User: The target is SsrA-binding protein.

Target sequence: MTGQEEVELVARNPTAGRDFYILETVEAGLVLQGAEVKSIRAHRVHLRDSFARMDGPGITLYNLEISPYAQAGSFAPEPKRPRRLLLHKAQIARLTAQVSQLGMTLIPTKLYFKRGYAKIELGVAKGKKTFDKRETIRRREADREMARALKSRGHASR

Starting minibinder: SDEEIERILERMSKMGDEELRRTAKRIIIAAQKKLGATPEQVEEVLALFSAKEVLQLVRIYLQALQ

The two are predicted to dock like this:
Amino acid sequence: MTGQEEVELVARNPTAGRDFYILETVEAGLVLQGAEVKSIRAHRVHLRDSFARMDGPGITLYNLEISPYAQAGSFAPEPKRPRRLLLHKAQIARLTAQVSQLGMTLIPTKLYFKRGYAKIELGVAKGKKTFDKRETIRRREADREMARALKSRGHASR
Amino acid sequence: SDEEIERILERMSKMGDEELRRTAKRIIIAAQKKLGATPEQVEEVLALFSAKEVLQLVRIYLQALQ
């Protein structure tokens, strides 16, 4: 029996693959306050619309929402507070180059526990452009016009 | 080394577009210690970049291997 790396999936980002082409993913640690761990284990988290950015020498995750666990009271951490991600120095350097030189974006794809620690799967991504939709619409319109023209020409040649 | 990287990139800069993108895909996949994207996903991302940008992306991955 081989030793297995146990992963407990907590949340997926529902829009990441829909809105972005993802080139690679990297695992990052997620720095939490104690009360937040309980909320995450109860699956009271939302990754939608979250993103990561370079923040000084490191990377910060924004718009990750961790809802207060019941009875947290007035001392509960702010649900959408920015949170530091933990990555190796070499990974940060590569991600910095991809963001700054190629205009890529860092999007979380999953939140999970691994060996008792909260982890983020961070996607290095490029946003899908709006003009791709417009080009598809124009292509469909051109195809319809071509089909109509061919039908008319076939009829006329009778 | 930096000299090896520049030699690789110079050779790639002389390739036709299809060969360039195929070679870039192989390098990017091989450079990933933990595969986060399928070959098809890498190909989709590369299609969004110019040939110059593809070369820059390959440079980034090759530098990460040093």

Expert: All structures here are modelled, and effects on binding are predicted by scoring them, not measured.

User: What happens with Gly36 to Asn, in a binder loop?

Expert: The mutant is level with the starting design by the score. Glycine only grazes target Thr25, whereas asparagine rests against it and forms a hydrogen bond. The added contact brings no clear gain, so the start remains the incumbent.

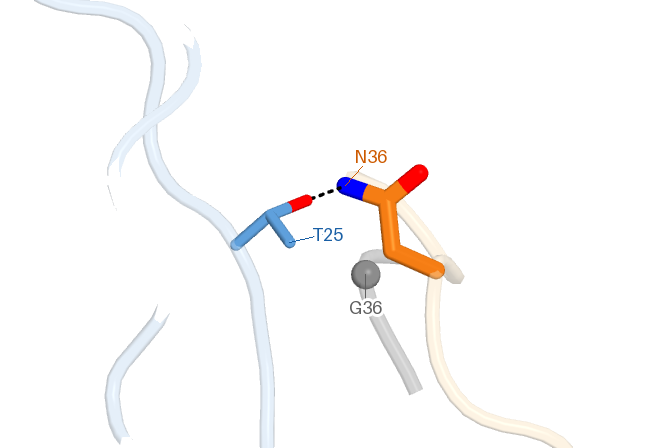
Gly36 to Asn beside target Thr25, with the old side chain gray, the new one orange and target residues blue. Only one of the repeated predictions is pictured each time, with dashes for its possible hydrogen bonds; the description keeps to bonds found in a majority of the models.

User: And Leu48 to Asp, in helix 3?

Expert: It is far inferior by the score. Leucine lies against target Tyr21 and Lys126, and with aspartate the binder cannot be placed reliably. A short, charged group is probably a poor partner for an aromatic ring and the hydrocarbon stem of lysine.

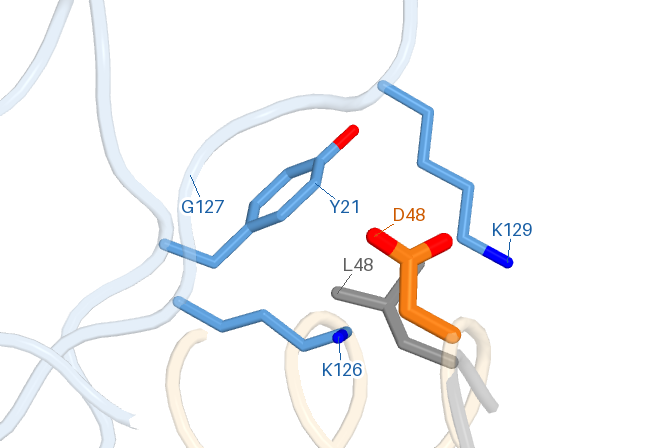
Leu48 to Asp, with target Tyr21, Lys126, Gly127 and Lys129.

User: What about Leu48 to Tyr?

Expert: By the score, this is inferior to the incumbent. The binder shifts, and leucine's packing gives way to glancing contacts with target Tyr21, Lys126, Lys128, Thr130 and Phe131. The ring may be too bulky to settle where leucine fits.

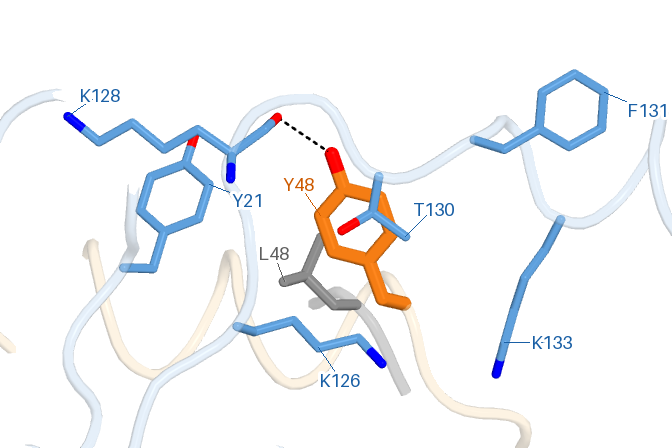
Leu48 to Tyr among target Tyr21, Lys126, Lys128, Thr130 and Phe131.

User: How do Gln32 to Asn in helix 2 and Ile60 to Thr in helix 4 fare together?

Expert: They score about even with the incumbent, which stays. Position 32 trades a hydrogen bond to the backbone of target Leu23 for one to Glu24. Isoleucine spans target Arg94, Ala97 and Gln98, while threonine keeps only Gln98 but hydrogen-bonds to it. Polar contact may offset lost packing, though the mutations cannot be judged separately.

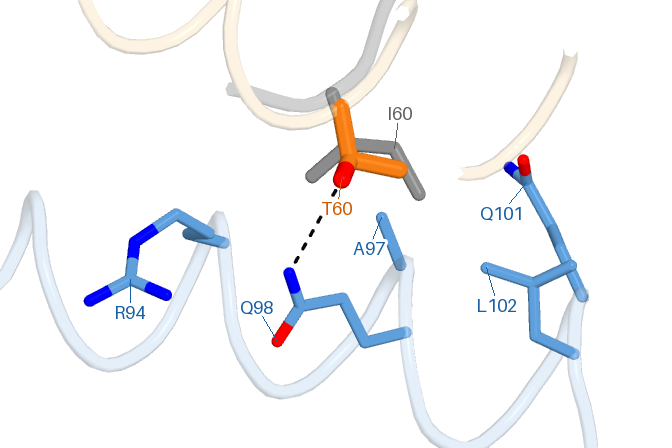
Ile60 to Thr, with target Arg94, Ala97, Gln98, Gln101 and Leu102.

User: And Lys34 to Pro in helix 2, with Leu48 to Val?

Expert: The score is essentially unchanged, and neither is kept. Proline gives up lysine's faint contacts with target Thr25 and Glu27. Valine still meets target Tyr21 and Lys126, suggesting that a smaller aliphatic side chain can serve there.

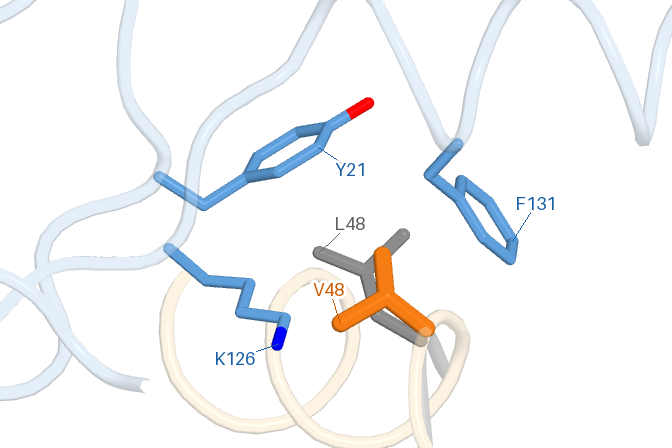
Leu48 to Val beside target Tyr21, Lys126 and Phe131.

User: What does Gly36 to Leu do?

Expert: It makes the design inferior by the score, although leucine packs against target Glu24 and Thr25, where glycine offers almost nothing. Since asparagine is tolerated, this polar patch may simply be ill suited to a large hydrophobic group.

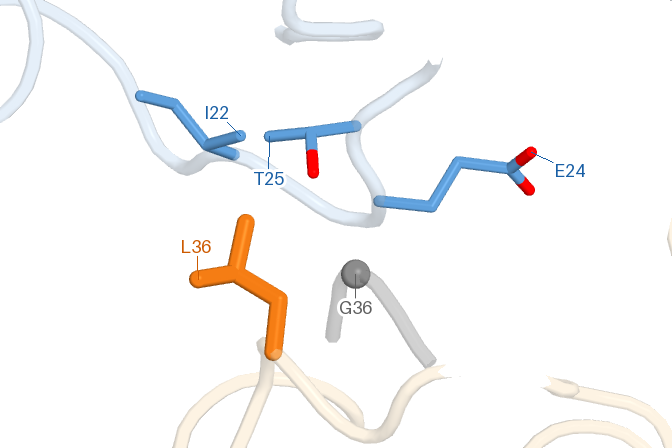
Gly36 to Leu, with target Ile22, Glu24 and Thr25.

User: What about Gln32 to Lys?

Expert: This mutant is far superior by the score and becomes the incumbent. Lysine keeps the hydrogen bond to the backbone of target Leu23 and adds packing against Glu24. The binder also repositions: its Leu35 reaches target Arg94 as its Ile60 leaves that residue, its Glu40 meets target Ile22, and its Gln41 pairs backbone to backbone with that same isoleucine. Attraction to target Glu24 may help, but so may the new seating as a whole.

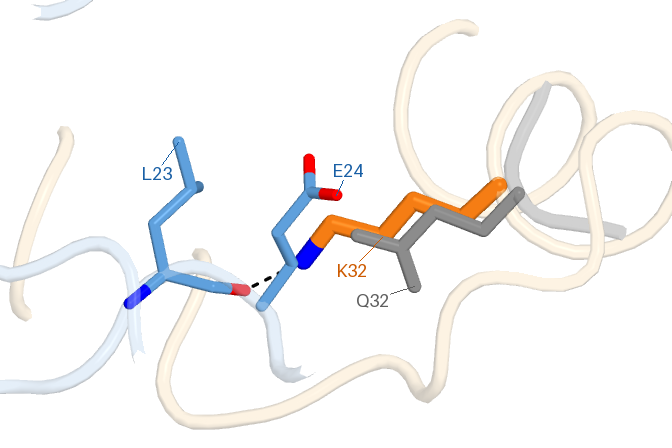
Gln32 to Lys near target Leu23 and Glu24, with the old binder laid onto the new pose.

User: And Lys14 to Leu, in helix 1?

Expert: The result is far inferior by the score. Neither side chain has lasting contact with the target, yet the pose moves. Binder Lys32 loses its hydrogen bond to target Leu23, binder Ala37 slides from target Glu24 to Leu23, and binder Ile60 replaces Leu35 against target Arg94. The contacts do not explain how position 14 causes this.

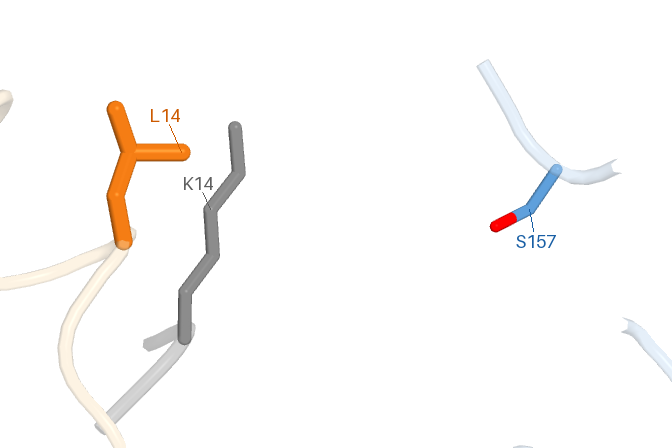
Lys14 to Leu, with target Ser157.

User: How does Thr38 to Val fare, in the loop after helix 2?

Expert: Superior by the score, it joins Lys32 in the new incumbent. Both threonine and valine make a main-chain hydrogen bond with target Thr25, so the contacts show no obvious cause. Replacing the hydroxyl with a methyl may favor a loop shape suited to pairing with the target strand.

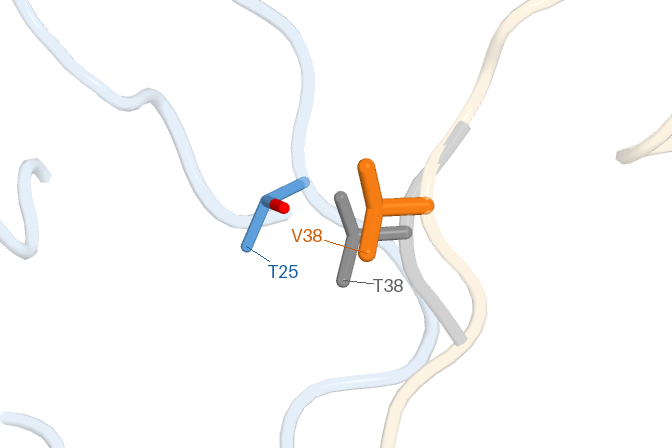
Thr38 to Val beside target Thr25.

User: What about Ser13 to Ala, in helix 1?

Expert: The score hardly distinguishes it from the incumbent, so serine stays. Neither residue engages the target consistently, which fits the lack of effect.

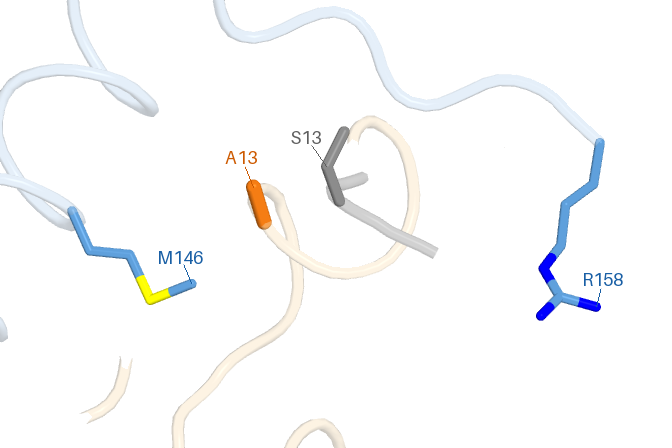
Ser13 to Ala, with target Met146 and Arg158.

User: What of two loop mutations together, Gln41 to Leu and Phe49 to Lys?

Expert: The pair is far inferior by the score, and no dependable pose emerges. In the incumbent, Gln41 leans on target Tyr21 and bonds to the Ile22 backbone through both its main chain and its side chain. Binder Phe49 covers target Leu102, Met104 and Lys126. Leucine lacks the bonding amide, and lysine brings charge to a largely hydrophobic patch, so either could be responsible.

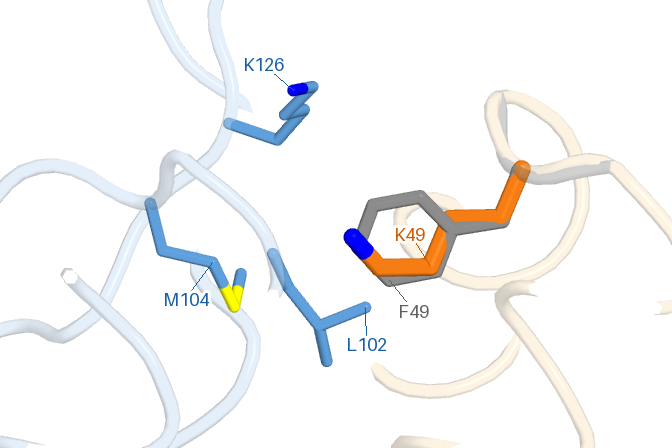
Phe49 to Lys near target Leu102, Met104 and Lys126, with the mutant laid onto the earlier design's pose.

User: And Gln41 to Val alone?

Expert: That too is far inferior by the score. Valine merely brushes target Tyr21 and Ile22, without glutamine's hydrogen bonds. The losses spread: binder Lys32 and Ala37 stop packing against target Leu23 and Glu24, respectively, and binder Val38 loses its backbone bond to target Thr25. Glutamine seems to anchor the whole loop along the strand.

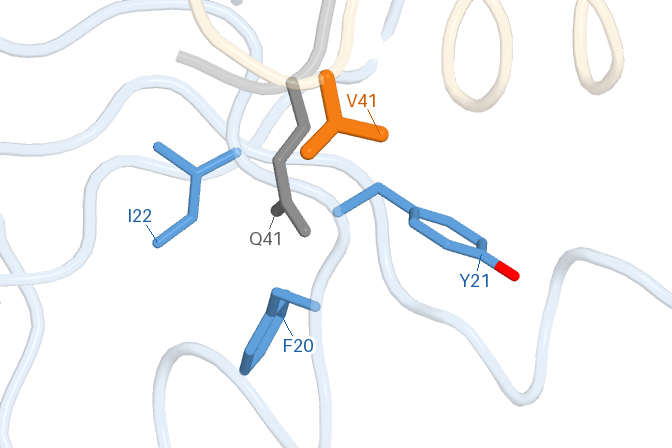
Gln41 to Val, with target Phe20, Tyr21 and Ile22.

User: What does Leu48 to Ile do?

Expert: It roughly ties with the incumbent by the score, and leucine is retained. Isoleucine holds target Tyr21 and Lys126 and also reaches Phe131, while binder Glu40 gains a hydrogen bond to target Thr25. A medium-sized aliphatic group appears sufficient here, with little to gain from those extras.

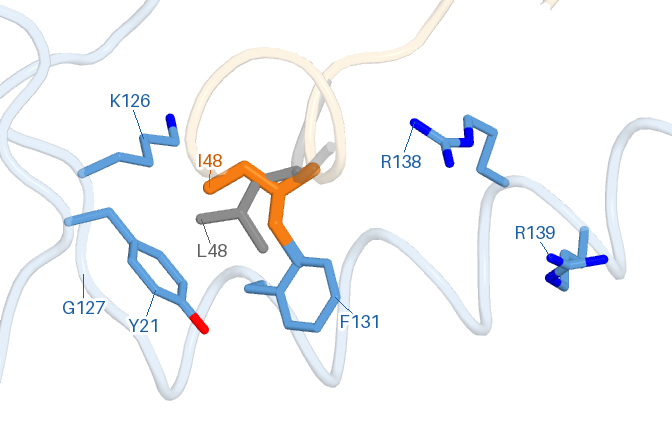
Leu48 to Ile among target Tyr21, Lys126, Gly127 and Phe131.

User: How about Glu10 to Asp in helix 1, with Val38 to Thr?

Expert: By the score, this mutant is far inferior. Position 10 has no stable target contact either way. Thr38 only skims target Leu23, Glu24 and Thr25, losing the backbone bond, and binder Val42 comes off target Leu23. Threonine makes that bond in an earlier design, however, so the reversal alone may not explain the drop.

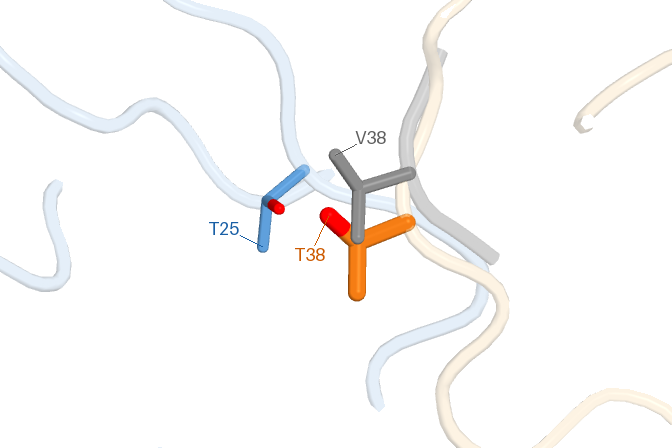
Val38 to Thr beside target Thr25.

User: And Glu40 to Phe in the loop, with Ala64 to Thr in helix 4?

Expert: Together they are inferior by the score, and the pose changes. Phenylalanine keeps the backbone bond to target Leu23 and the packing with Ile22 and Thr25. It removes a like charge near target Glu121 but loses contact with Glu24. Threonine presses on target Arg94, which alanine scarcely reaches. Neither mutation can be singled out as the cause.

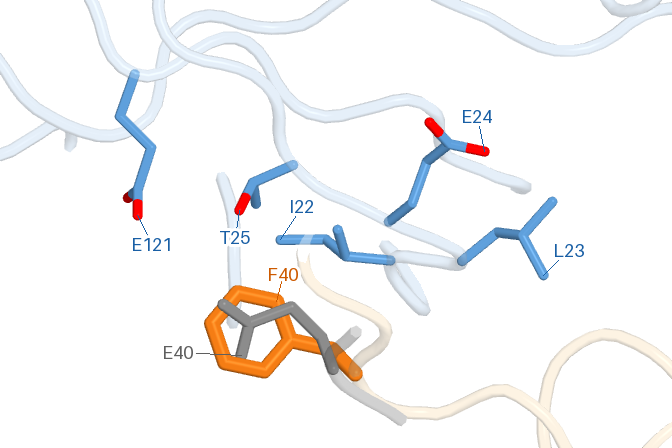
Glu40 to Phe, with target Ile22, Leu23, Glu24, Thr25 and Glu121.

User: What about Ala37 to Leu, in the same loop?

Expert: It is comparable by the score and is not adopted. Leucine sits against target Glu24 as alanine does. Binder Lys32 loses its packing with target Leu23 and Glu24, and binder Leu35 leaves target Arg94, so the larger residue may be making up for contacts it displaces.

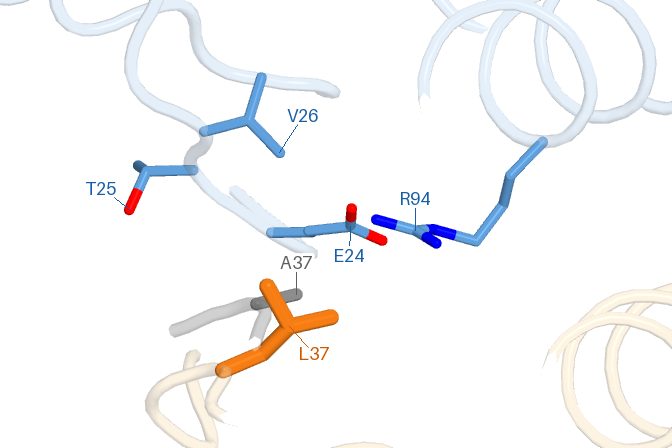
Ala37 to Leu, with target Glu24, Thr25, Val26 and Arg94.

User: How does Ala64 to Lys fare?

Expert: The score marks it as far inferior. Lysine turns a marginal contact with target Arg94 into close packing, and the binder shifts. Its Leu35 leaves target Arg94, its Ala37 leaves target Glu24, and its Val38 loses the backbone bond to target Thr25. Extra bulk and positive charge beside the arginine plausibly unseat it.

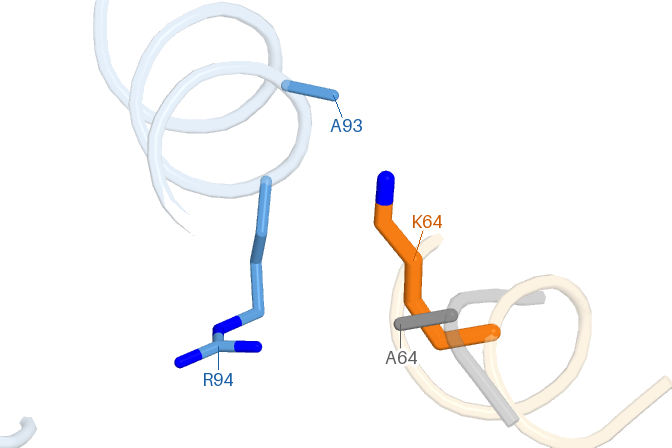
Ala64 to Lys beside target Ala93 and Arg94.

User: And Lys32 to Gln, with Glu40 to Asp?

Expert: This pair is superior by the score and becomes the incumbent. Glutamine retains the hydrogen bond to the backbone of target Leu23 and the contact with Glu24, though it no longer packs against Leu23. Aspartate keeps the contact with target Ile22 and the backbone pairing with Leu23, but gives up packing with Glu24 and Thr25. Its charge is no longer close to target Glu121, so reduced repulsion is a plausible reason, although neither mutation is isolated.

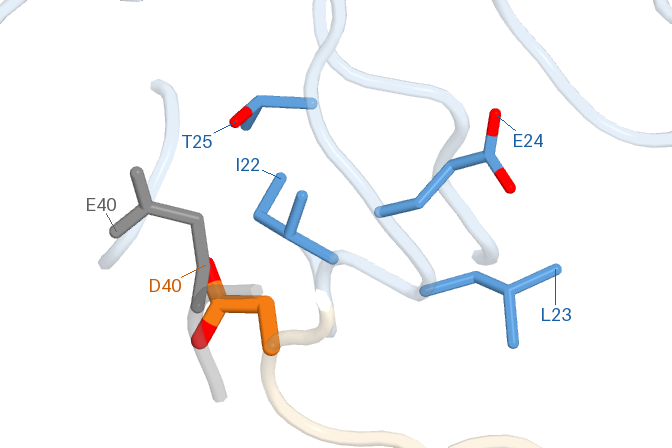
Glu40 to Asp, with target Ile22, Leu23, Glu24 and Thr25.

User: Which design is best overall?

Expert: It is this incumbent: SDEEIERILERMSKMGDEELRRTAKRIIIAAQKKLGAVPDQVEEVLALFSAKEVLQLVRIYLQALQ

It is far superior to the start by the score, and its interface is predicted with confidence. Only Thr38 to Val and Glu40 to Asp remain as differences. Position 32 is glutamine again, yet the loop contacts that appear with lysine persist, so they evidently do not require lysine in this sequence.

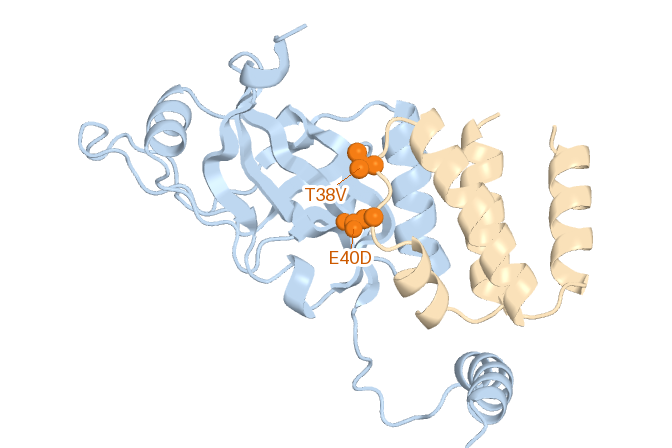
The whole final complex, with the target pale blue, the binder pale orange and side chains that differ from the start as orange spheres.

User: What does this target want from a binder?

Expert: The predictions favor a loop that pairs its backbone with the target strand from Ile22 to Thr25. On the binder, that means Val38, Asp40 and Gln41, whose amide adds a hydrogen bond. Glutamine or lysine at binder position 32 supplies another, to the backbone of target Leu23.

They also favor hydrophobic packing alongside. Binder Val42, Val45 and Leu57 cover target Leu23, binder Phe49 covers target Leu102 and Met104, and a medium aliphatic residue at 48 meets target Tyr21 and Lys126. Binder Gln56, Ile60 and Tyr61 engage the target helix around Gln98 and Gln101. Several of these positions are never varied, so their preferences are inferred from contacts alone.

The predictions disfavor aspartate or tyrosine at binder position 48, valine at 41, leucine at 36 and lysine at 64. They also disfavor leucine at 14, even though that position makes no steady contact with the target.